The surface covered here is the outer face of a small β-rich domain: a broad greasy patch on the strands, broken up by a few charged side chains, with two loops at its edge. The target is a lipocalin-like domain-containing protein from Daejeonella, and the binder is a 94-residue helical minibinder. Every structure and every outcome below was computed, and nothing was measured at the bench, so whether any of these designs really binds is unknown.

Target sequence: MKSIIITLFISLTGTLSTFAQCEENAMLNTSKTNLADPSGEPIGVKDERTVLRFSKTAIMLNIDGVDRGELKIVSQSCNWTVPYKEGKSVIKAKLNDWDYTLTIEGKEGRVNLHVVKNESDDSILSMTVDKFEKMN

Starting binder sequence: EESLSELVEDLKKAAEKFKKDRDIKTLLEVMRAANKLMNKLSSKFPYAKSLLEEVQDEGFDYFREFFFGGEPKVDPEDAEEFYKKTMEAYKALS

A model of the two together, with the target as the first chain:
Amino acid sequence: MKSIIITLFISLTGTLSTFAQCEENAMLNTSKTNLADPSGEPIGVKDERTVLRFSKTAIMLNIDGVDRGELKIVSQSCNWTVPYKEGKSVIKAKLNDWDYTLTIEGKEGRVNLHVVKNESDDSILSMTVDKFEKMN
Amino acid sequence: EESLSELVEDLKKAAEKFKKDRDIKTLLEVMRAANKLMNKLSSKFPYAKSLLEEVQDEGFDYFREFFFGGEPKVDPEDAEEFYKKTMEAYKALS
């Protein structure tokens, strides 16, 4: 009885993650890009349509209809209790010689994207996500 | 709380530092100063707000060159153009 309960608790806490963009092609878009310093003080804002297209190996970046590059995924973690709505992805990606961390977090009915350039602590890009969904 | 005149002078000071250094740190200070002014100005200043919006738009373009491209400085001709645009906003407010 005790061993079965312990096993069930371990299974529920350690293995019942669902994934979002990590397991399938996905799309994320935003309509406003915020720039802030590391303390969260605003620096700027721009109205622009950003589209990220995810595959298992890459993120294709498009801004206002213009392809801006392919970020190659180095590693990622995904922990979503509700795919695309509640949870978190942390993605390490590379463009040319530069490393980036993209964080997608869904909580309280909102999805947010943060992007930082590794080895830089001057600024954070942040965006409220308009759509985050599986691509067919 | 900073007054309008203090924010306007902050924009000028930031623009002068950027003209000299042309780097990401001074670019961000121009953008911050412009953002504070845009938030402070009433709808009675549509021309000045339009100029500050242009500063923000161009600042974002240069920021993207640093952020994705890794270029450490804005080239001198582009920096001079950005400085002049920023100072046009300053003049409209001073």

In the starting design, helices 2 and 3 of the binder did the work. From helix 2, Leu28 and Asn35 touched the target's Ile43, Met31 sat on its Leu35, and Arg32 paired with its Asp37. From helix 3, Phe60, Phe63, Phe67 and Phe68 covered the greasy patch (target Leu35, Leu61, Leu95, Tyr100, Val115, Val116 and Leu125), while Asp61 and Arg64 met the target's Lys46 and Glu48. Each design below is compared with the parent, meaning the best one so far.

The first design was p.Asn35His + p.Pro72Glu. With both substitutions in the binder, its complex with the target was predicted to form more readily, so this became the new parent. Asn35, on helix 2, had touched only the target's Ile43; His35 reached Pro42, Ile43 and Gly44. Residue 72 is in the loop after helix 3 and had no lasting contact with the target before or after. Phe68 also picked up the target's Leu125. The larger, aromatic histidine probably covered more of the loop edge, but the two changes were made together, so the gain can't be pinned on either.

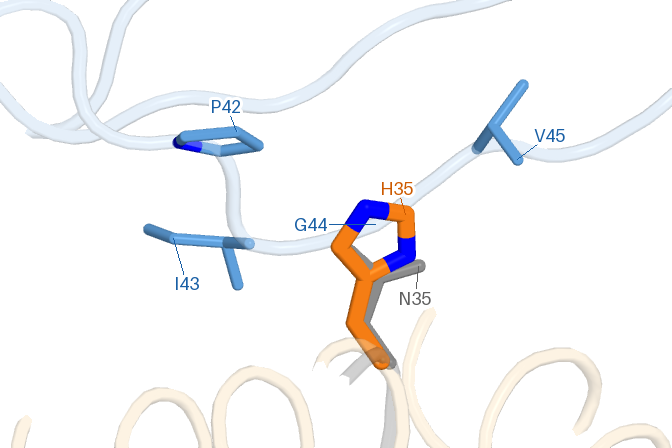
Close-up of p.Asn35His in the binder, with the target's Pro42, Ile43, Gly44 and Val45 drawn. Dashes in these pictures mark polar contacts in a single prediction; the text goes by what most predictions agree on, which may be fewer bonds.

Next came p.Leu28Phe, also on helix 2. It probably left the binder holding the target just as tightly, by prediction, and the parent stayed. Leu28 had rested on the target's Ile43 alone, whereas Phe28 spread over Leu35, Ile43, Asp122 and Ser123. Against that, Phe63 let go of Ser123 and Phe68 let go of Leu125. The bigger ring may simply have traded contacts with its neighbors.

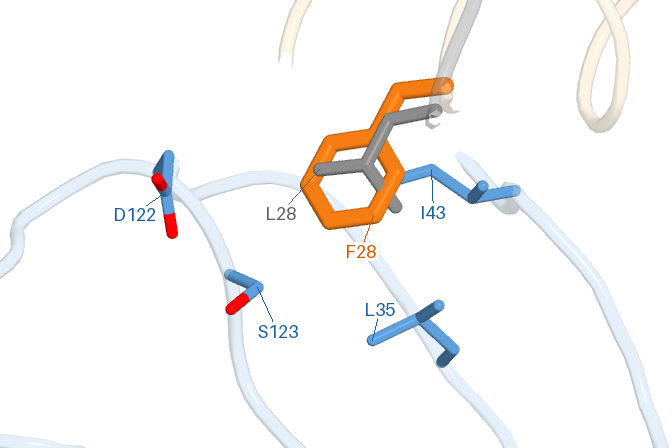
Close-up of p.Leu28Phe in the binder, with the target's Leu35, Ile43, Asp122 and Ser123 drawn.

Then p.Phe66Glu + p.Phe68Asn, both on helix 3. With this pair in place, the complex was predicted to form less readily, and the parent was kept. At 66 the backbone hydrogen bond to the target's Lys117 survived, and the new glutamate added a salt bridge to the same lysine. At 68, the phenylalanine had been sitting on the target's Leu61, Leu95, Tyr100 and Leu125, and the asparagine kept only marginal contact with Leu95, Asn96 and Tyr100. A small polar side chain is a poor replacement for an aromatic ring on a greasy patch, which is the likelier reason, though the pair was never split.

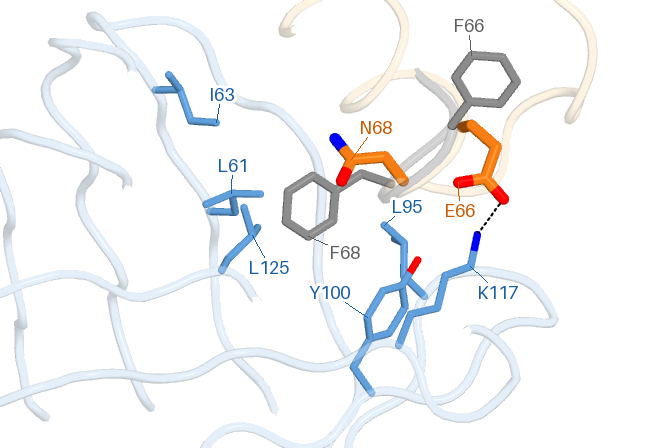
Close-up of p.Phe66Glu + p.Phe68Asn in the binder, with the target's Leu61, Ile63, Leu95, Tyr100, Lys117 and Leu125 drawn.

The following design was p.Leu28Tyr + p.Phe66Leu. It probably left the binder holding the target about as tightly, according to the prediction, so the parent didn't change. Tyr28 covered the target's Leu35, Ile43, Asp122 and Ser123 and added a hydrogen bond to Ser123. Leu66 kept the backbone hydrogen bond to Lys117. Elsewhere, the salt bridge to the target's Lys46 passed from Asp61 to Asp57, and Phe67 lost Val116. New contacts at one end seem to have been offset by losses at the other.

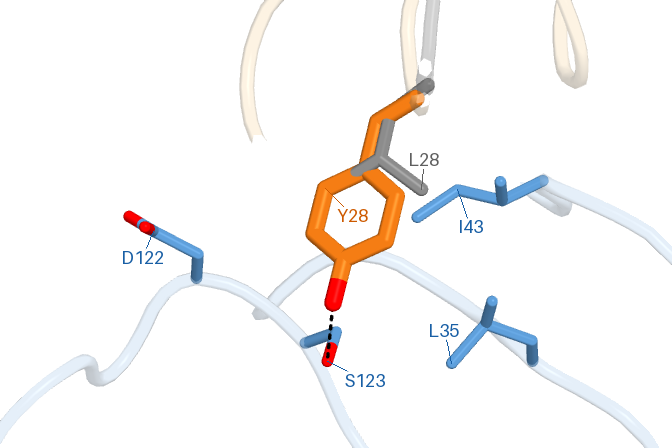
Close-up of p.Leu28Tyr in the binder, with the target's Leu35, Ile43, Asp122 and Ser123 drawn.

p.Gly70Val changed the loop just after helix 3. With this substitution, the complex was predicted to form far less readily, and the parent stayed. Gly70 had only grazed the target's Trp98 and Lys117, and Val70 had no lasting contact at all. The larger changes were on the other side of the interface: His35 lost Pro42 and Gly44, and Gln56 lost its hydrogen bond to the backbone of Ile43. So small a direct contact doesn't explain so large a drop. One possible reason is that valine is bulkier and less flexible than glycine, which could disturb how the loop and helix 3 sit.

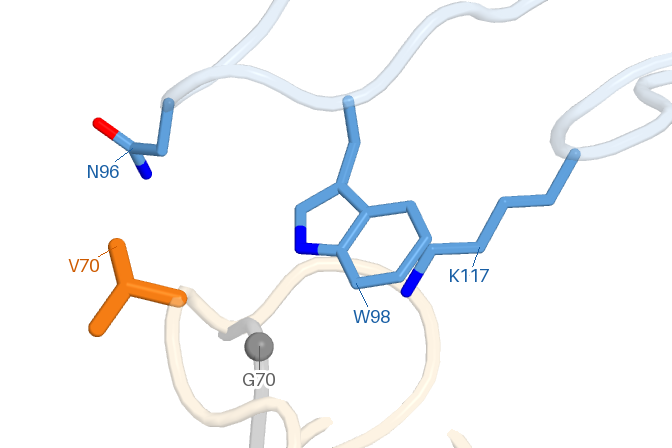
Close-up of p.Gly70Val in the binder, with the target's Asn96, Trp98 and Lys117 drawn.

p.Arg64Tyr was on helix 3, in the middle of the interface. It probably left the binder holding the target more tightly, as modelled, and it was carried forward as the new parent. Arg64 had a salt bridge to the target's Glu48 and touched Ile63, but it also sat close to Lys46, which carries the same charge. Tyr64 swapped the salt bridge for a hydrogen bond to Glu48 and lay against Glu48, Ile63, Arg68 and Leu125. Arg32 also gained hydrogen bonds to the backbone of Pro42 and Ile43, and His35 reached Val45. This was a single substitution, so the gain belongs to it. Removing the like-charge clash while adding an aromatic surface is a reasonable explanation.

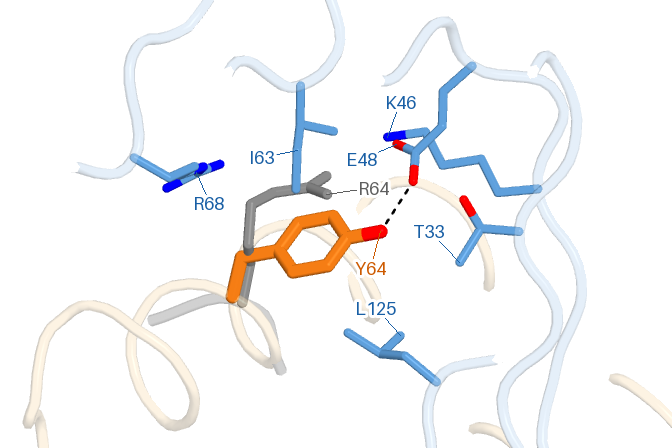
Close-up of p.Arg64Tyr in the binder, with the target's Thr33, Lys46, Glu48, Ile63, Arg68 and Leu125 drawn.

p.Asp61Glu lengthened an acidic side chain on helix 3. With it, the complex was predicted to form about as readily, and the parent stayed. Asp61 had paired with the target's Lys46; the longer Glu61 paired with Arg68 instead, and Glu65 lost its own salt bridge to that arginine. The charge pairs were reshuffled with no net gain, which fits the flat result.

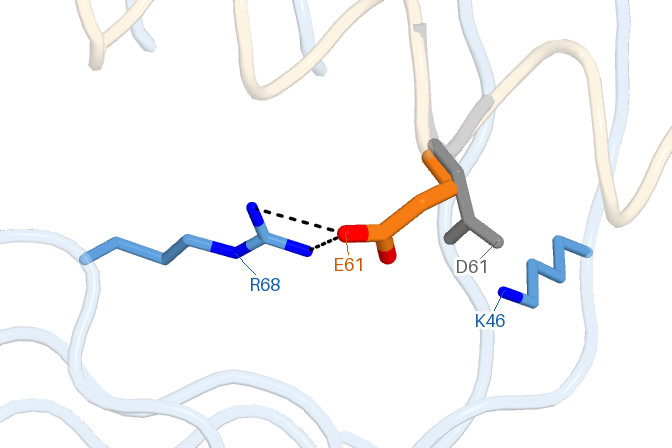
Close-up of p.Asp61Glu in the binder, with the target's Lys46 and Arg68 drawn.

p.Phe63Tyr + p.Phe67Met changed two of the helix 3 aromatics. It probably left the binder holding the target just as tightly, on the computed ranking, so the parent was kept. Tyr63 held on to the target's Leu35, Ser123 and Leu125 and added a hydrogen bond to Ser123. Met67 kept its backbone hydrogen bonds to Tyr100 and Lys117 and its contacts with Val115, Val116 and Lys117, but gave up packing against Tyr100 and Leu125. The polar gain and the greasy loss may have cancelled out, although the pair alone can't show that.

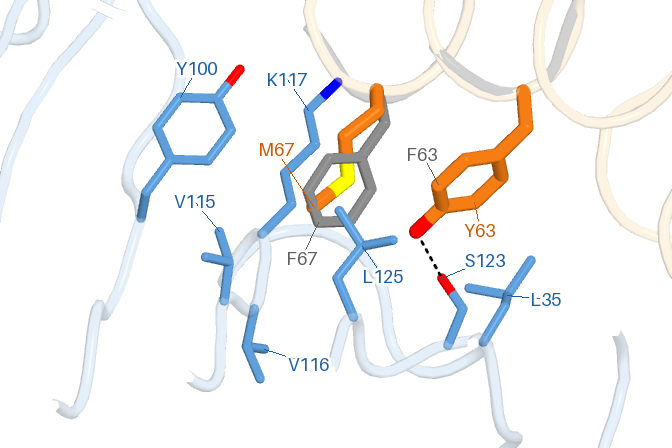
Close-up of p.Phe63Tyr + p.Phe67Met in the binder, with the target's Leu35, Tyr100, Val115, Val116, Lys117, Ser123 and Leu125 drawn.

p.Phe63Tyr + p.Tyr83Val kept the first of those changes and paired it with one on helix 4. The complex was expected to form about as readily as the parent's, and the parent stayed. Tyr63 again made the hydrogen bond to the target's Ser123 without losing any packing. Residue 83 had no lasting contact with the target in either form. Asp57 also gained a hydrogen bond from its backbone to Lys46, with no visible benefit.

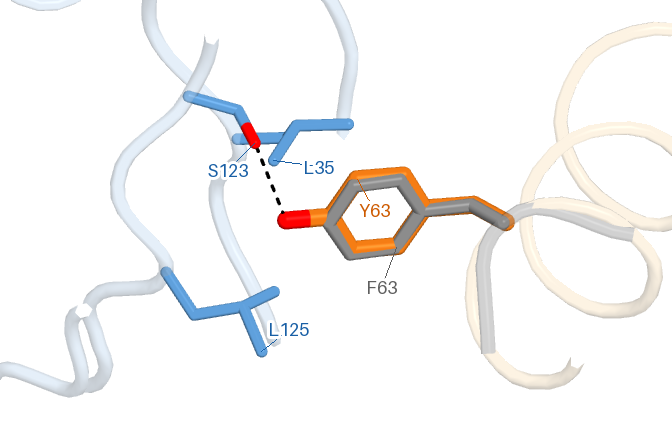
Close-up of p.Phe63Tyr in the binder, with the target's Leu35, Ser123 and Leu125 drawn.

p.Val8Ala + p.Phe63Tyr put the second change on helix 1. It probably left the binder holding the target just as tightly, by prediction, and nothing was carried forward. Residue 8 was away from the target before and after. Tyr63 made its hydrogen bond to Ser123 once more, while Arg32 lost the one to the backbone of Pro42.

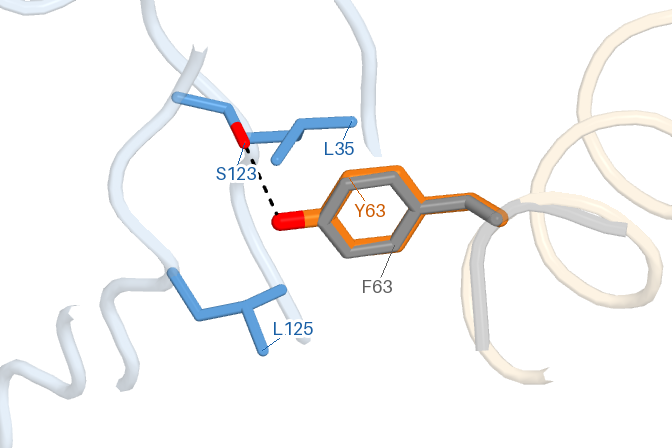
Close-up of p.Phe63Tyr in the binder, with the target's Leu35, Ser123 and Leu125 drawn.

p.Phe63Tyr + p.Phe66Leu was next, both on helix 3. With these two, the complex was predicted to form about as readily, and the parent stayed. Tyr63 gained Ser123 as before, and Leu66 kept the backbone hydrogen bond to Lys117. On helix 2, Leu28 and Met31 now touched the target's Leu35, but Arg32 lost both hydrogen bonds to the backbone of Pro42 and Ile43, and His35 lost Val45. Gains and losses looked roughly balanced.

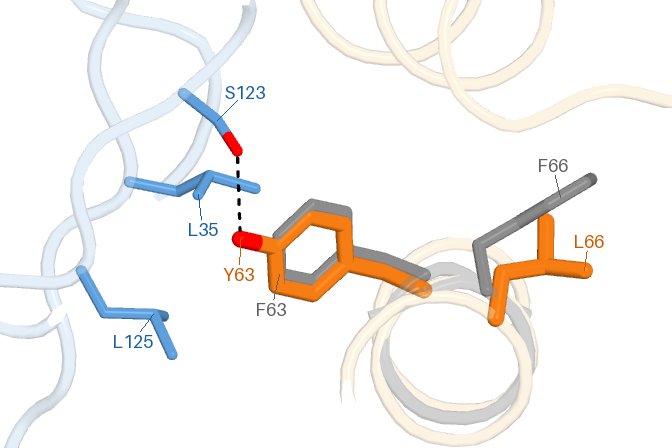
Close-up of p.Phe63Tyr + p.Phe66Leu in the binder, with the target's Leu35, Ser123 and Leu125 drawn.

p.Tyr47Glu + p.Lys91Asn changed one residue on helix 3 and one on helix 4. It probably left the binder holding the target about as tightly, in the model's estimate, so the parent was kept. Neither position had a lasting contact with the target in either form. The one shift was a backbone hydrogen bond from Asp57 to the target's Lys46.

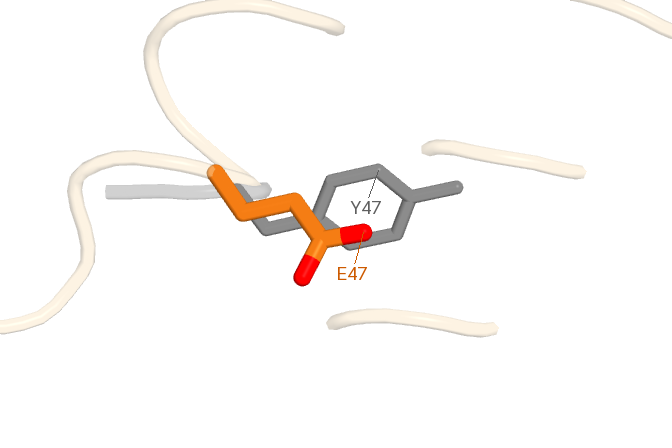
Close-up of p.Tyr47Glu in the binder; no target residue is close enough to be drawn.

p.Ser5Pro + p.Glu53Asn fell on helix 1 and helix 3. The complex was predicted to form about as readily, and the parent stayed. Both residues were clear of the target throughout, and no other contact changed, so there was little reason to expect a shift in binding.

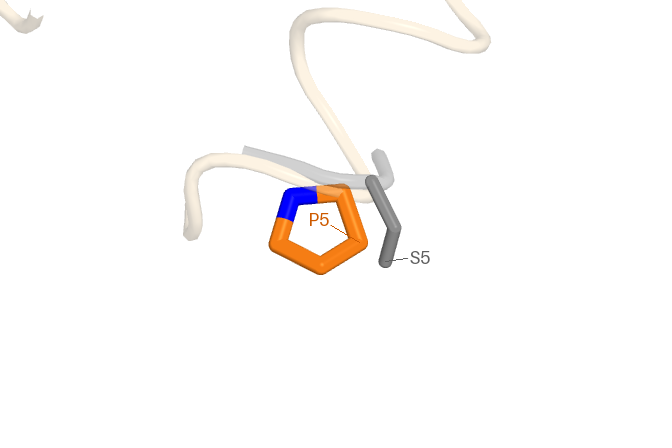
Close-up of p.Ser5Pro in the binder; no target residue is close enough to be drawn.

p.Met38Ile was on helix 2, one turn beyond His35. It probably left the binder holding the target just as tightly, as computed, and wasn't carried forward. Neither side chain had a lasting contact with the target. Swapping one greasy residue for another of similar size there left the interface as it was.

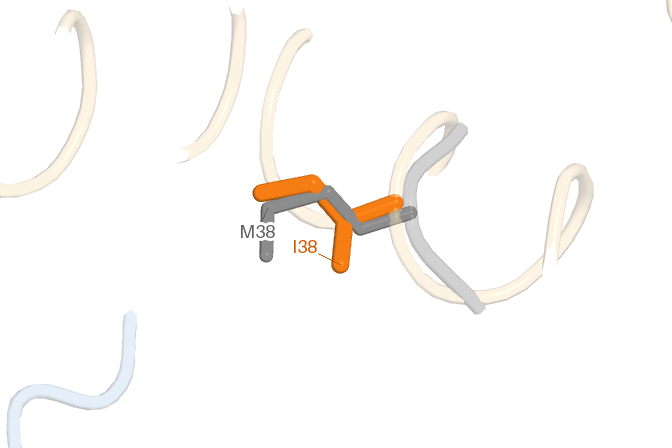
Close-up of p.Met38Ile in the binder; no target residue is close enough to be drawn.

p.Ile24Met was at the outer edge of helix 2. With it, the complex was expected to form about as readily, and the parent stayed. Ile24 had only skimmed the target's Asp122, whereas the longer Met24 settled against it. In exchange, Leu28 lost Asp122 and Arg32 lost its hydrogen bond to the backbone of Pro42. The new contact seems to have replaced an old one.

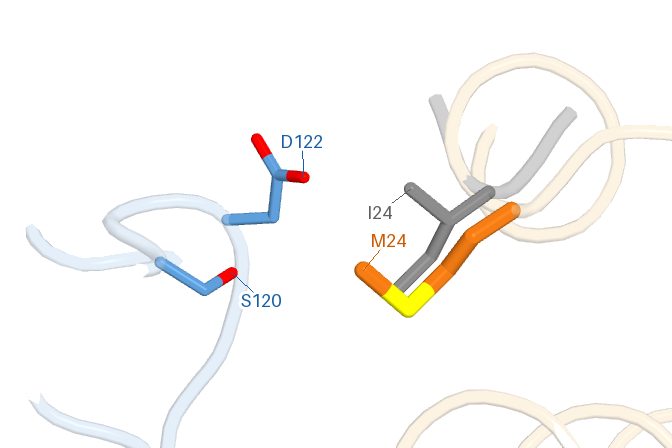
Close-up of p.Ile24Met in the binder, with the target's Ser120 and Asp122 drawn.

p.Phe67Met was then made alone. It probably left the binder holding the target just as tightly, by prediction, and the parent was kept. Met67 kept both backbone hydrogen bonds, to Tyr100 and Lys117, and still covered Val115, Val116, Lys117 and Leu125. Only the packing on Tyr100 went. Methionine is greasy too, which may be why it was tolerated.

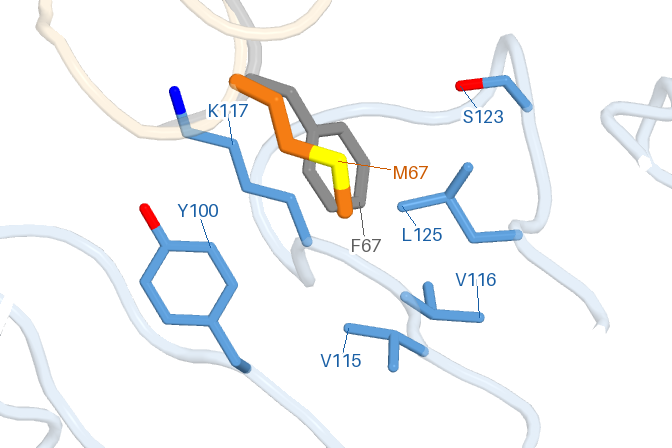
Close-up of p.Phe67Met in the binder, with the target's Tyr100, Val115, Val116, Lys117, Ser123 and Leu125 drawn.

p.Ser94Ala was at the very end of the chain. With this substitution, the complex was predicted to form about as readily, and the parent stayed. Residue 94 didn't contact the target in either form, and nothing else moved at the interface.

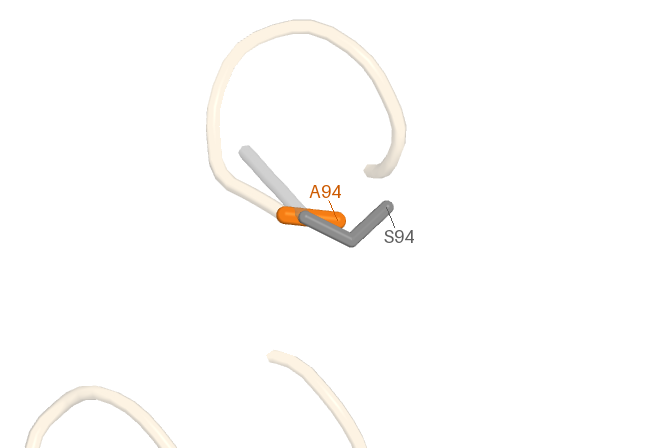
Close-up of p.Ser94Ala in the binder; no target residue is close enough to be drawn.

The overall best was therefore the parent set by p.Arg64Tyr, which also carried p.Asn35His + p.Pro72Glu. It was predicted to bind better than the starting design, with a confidently modelled interface.

Final binder sequence: EESLSELVEDLKKAAEKFKKDRDIKTLLEVMRAAHKLMNKLSSKFPYAKSLLEEVQDEGFDYFYEFFFGGEEKVDPEDAEEFYKKTMEAYKALS

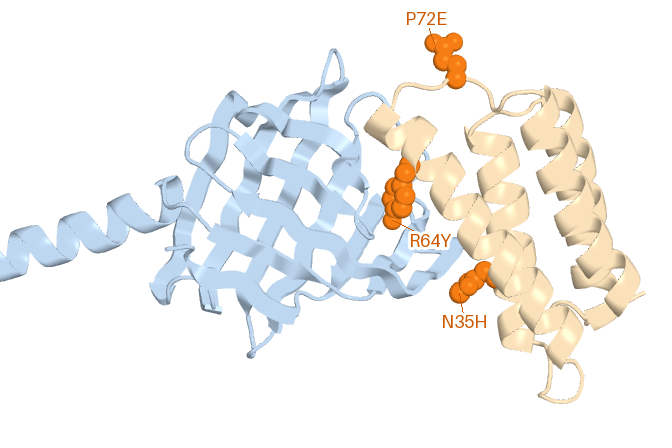
The whole final complex, target in pale blue and binder in pale orange, with the side chains that differ from the start as orange spheres.

So what did this target want from a binder? The predictions favor a greasy, largely aromatic face on helix 3. Phe60, Phe63, Phe67 and Phe68 covered the target's Leu35, Leu61, Leu95, Tyr100, Val115, Val116 and Leu125. Position 67 accepted methionine, so it seems to need a large greasy side chain rather than a ring. Position 63 accepted tyrosine in every pairing, but the extra hydrogen bond to Ser123 never came with a predicted gain. Position 68 probably should stay large and greasy, since asparagine there came with a worse prediction, though Phe66Glu was changed alongside it. At 66, what lasted was the backbone hydrogen bond to Lys117, and leucine was tolerated in both pairs that included it.

Position 64 gave the clearest lesson. Next to both Lys46 and Glu48, an aromatic side chain that can also hydrogen bond was favored over a positive charge. Acidic residues suit the neighborhood of Lys46 and Arg68, but making Asp61 longer only moved the pairing around. On helix 2, Arg32 paired with Asp37, and histidine at 35 looks promising against Pro42 to Val45, with the caveat that it arrived together with Pro72Glu. Position 28 took leucine or phenylalanine equally well, and tyrosine too in a pair.

The thing to avoid most is valine at Gly70, which brought the largest predicted loss even though that residue barely met the target. The predictions also give little reason to spend substitutions on positions far from the interface, because those tested without an interface change alongside them left the outcome about where it was. Finally, a new contact isn't a gain in itself: several of these designs added one, lost another, and came out level.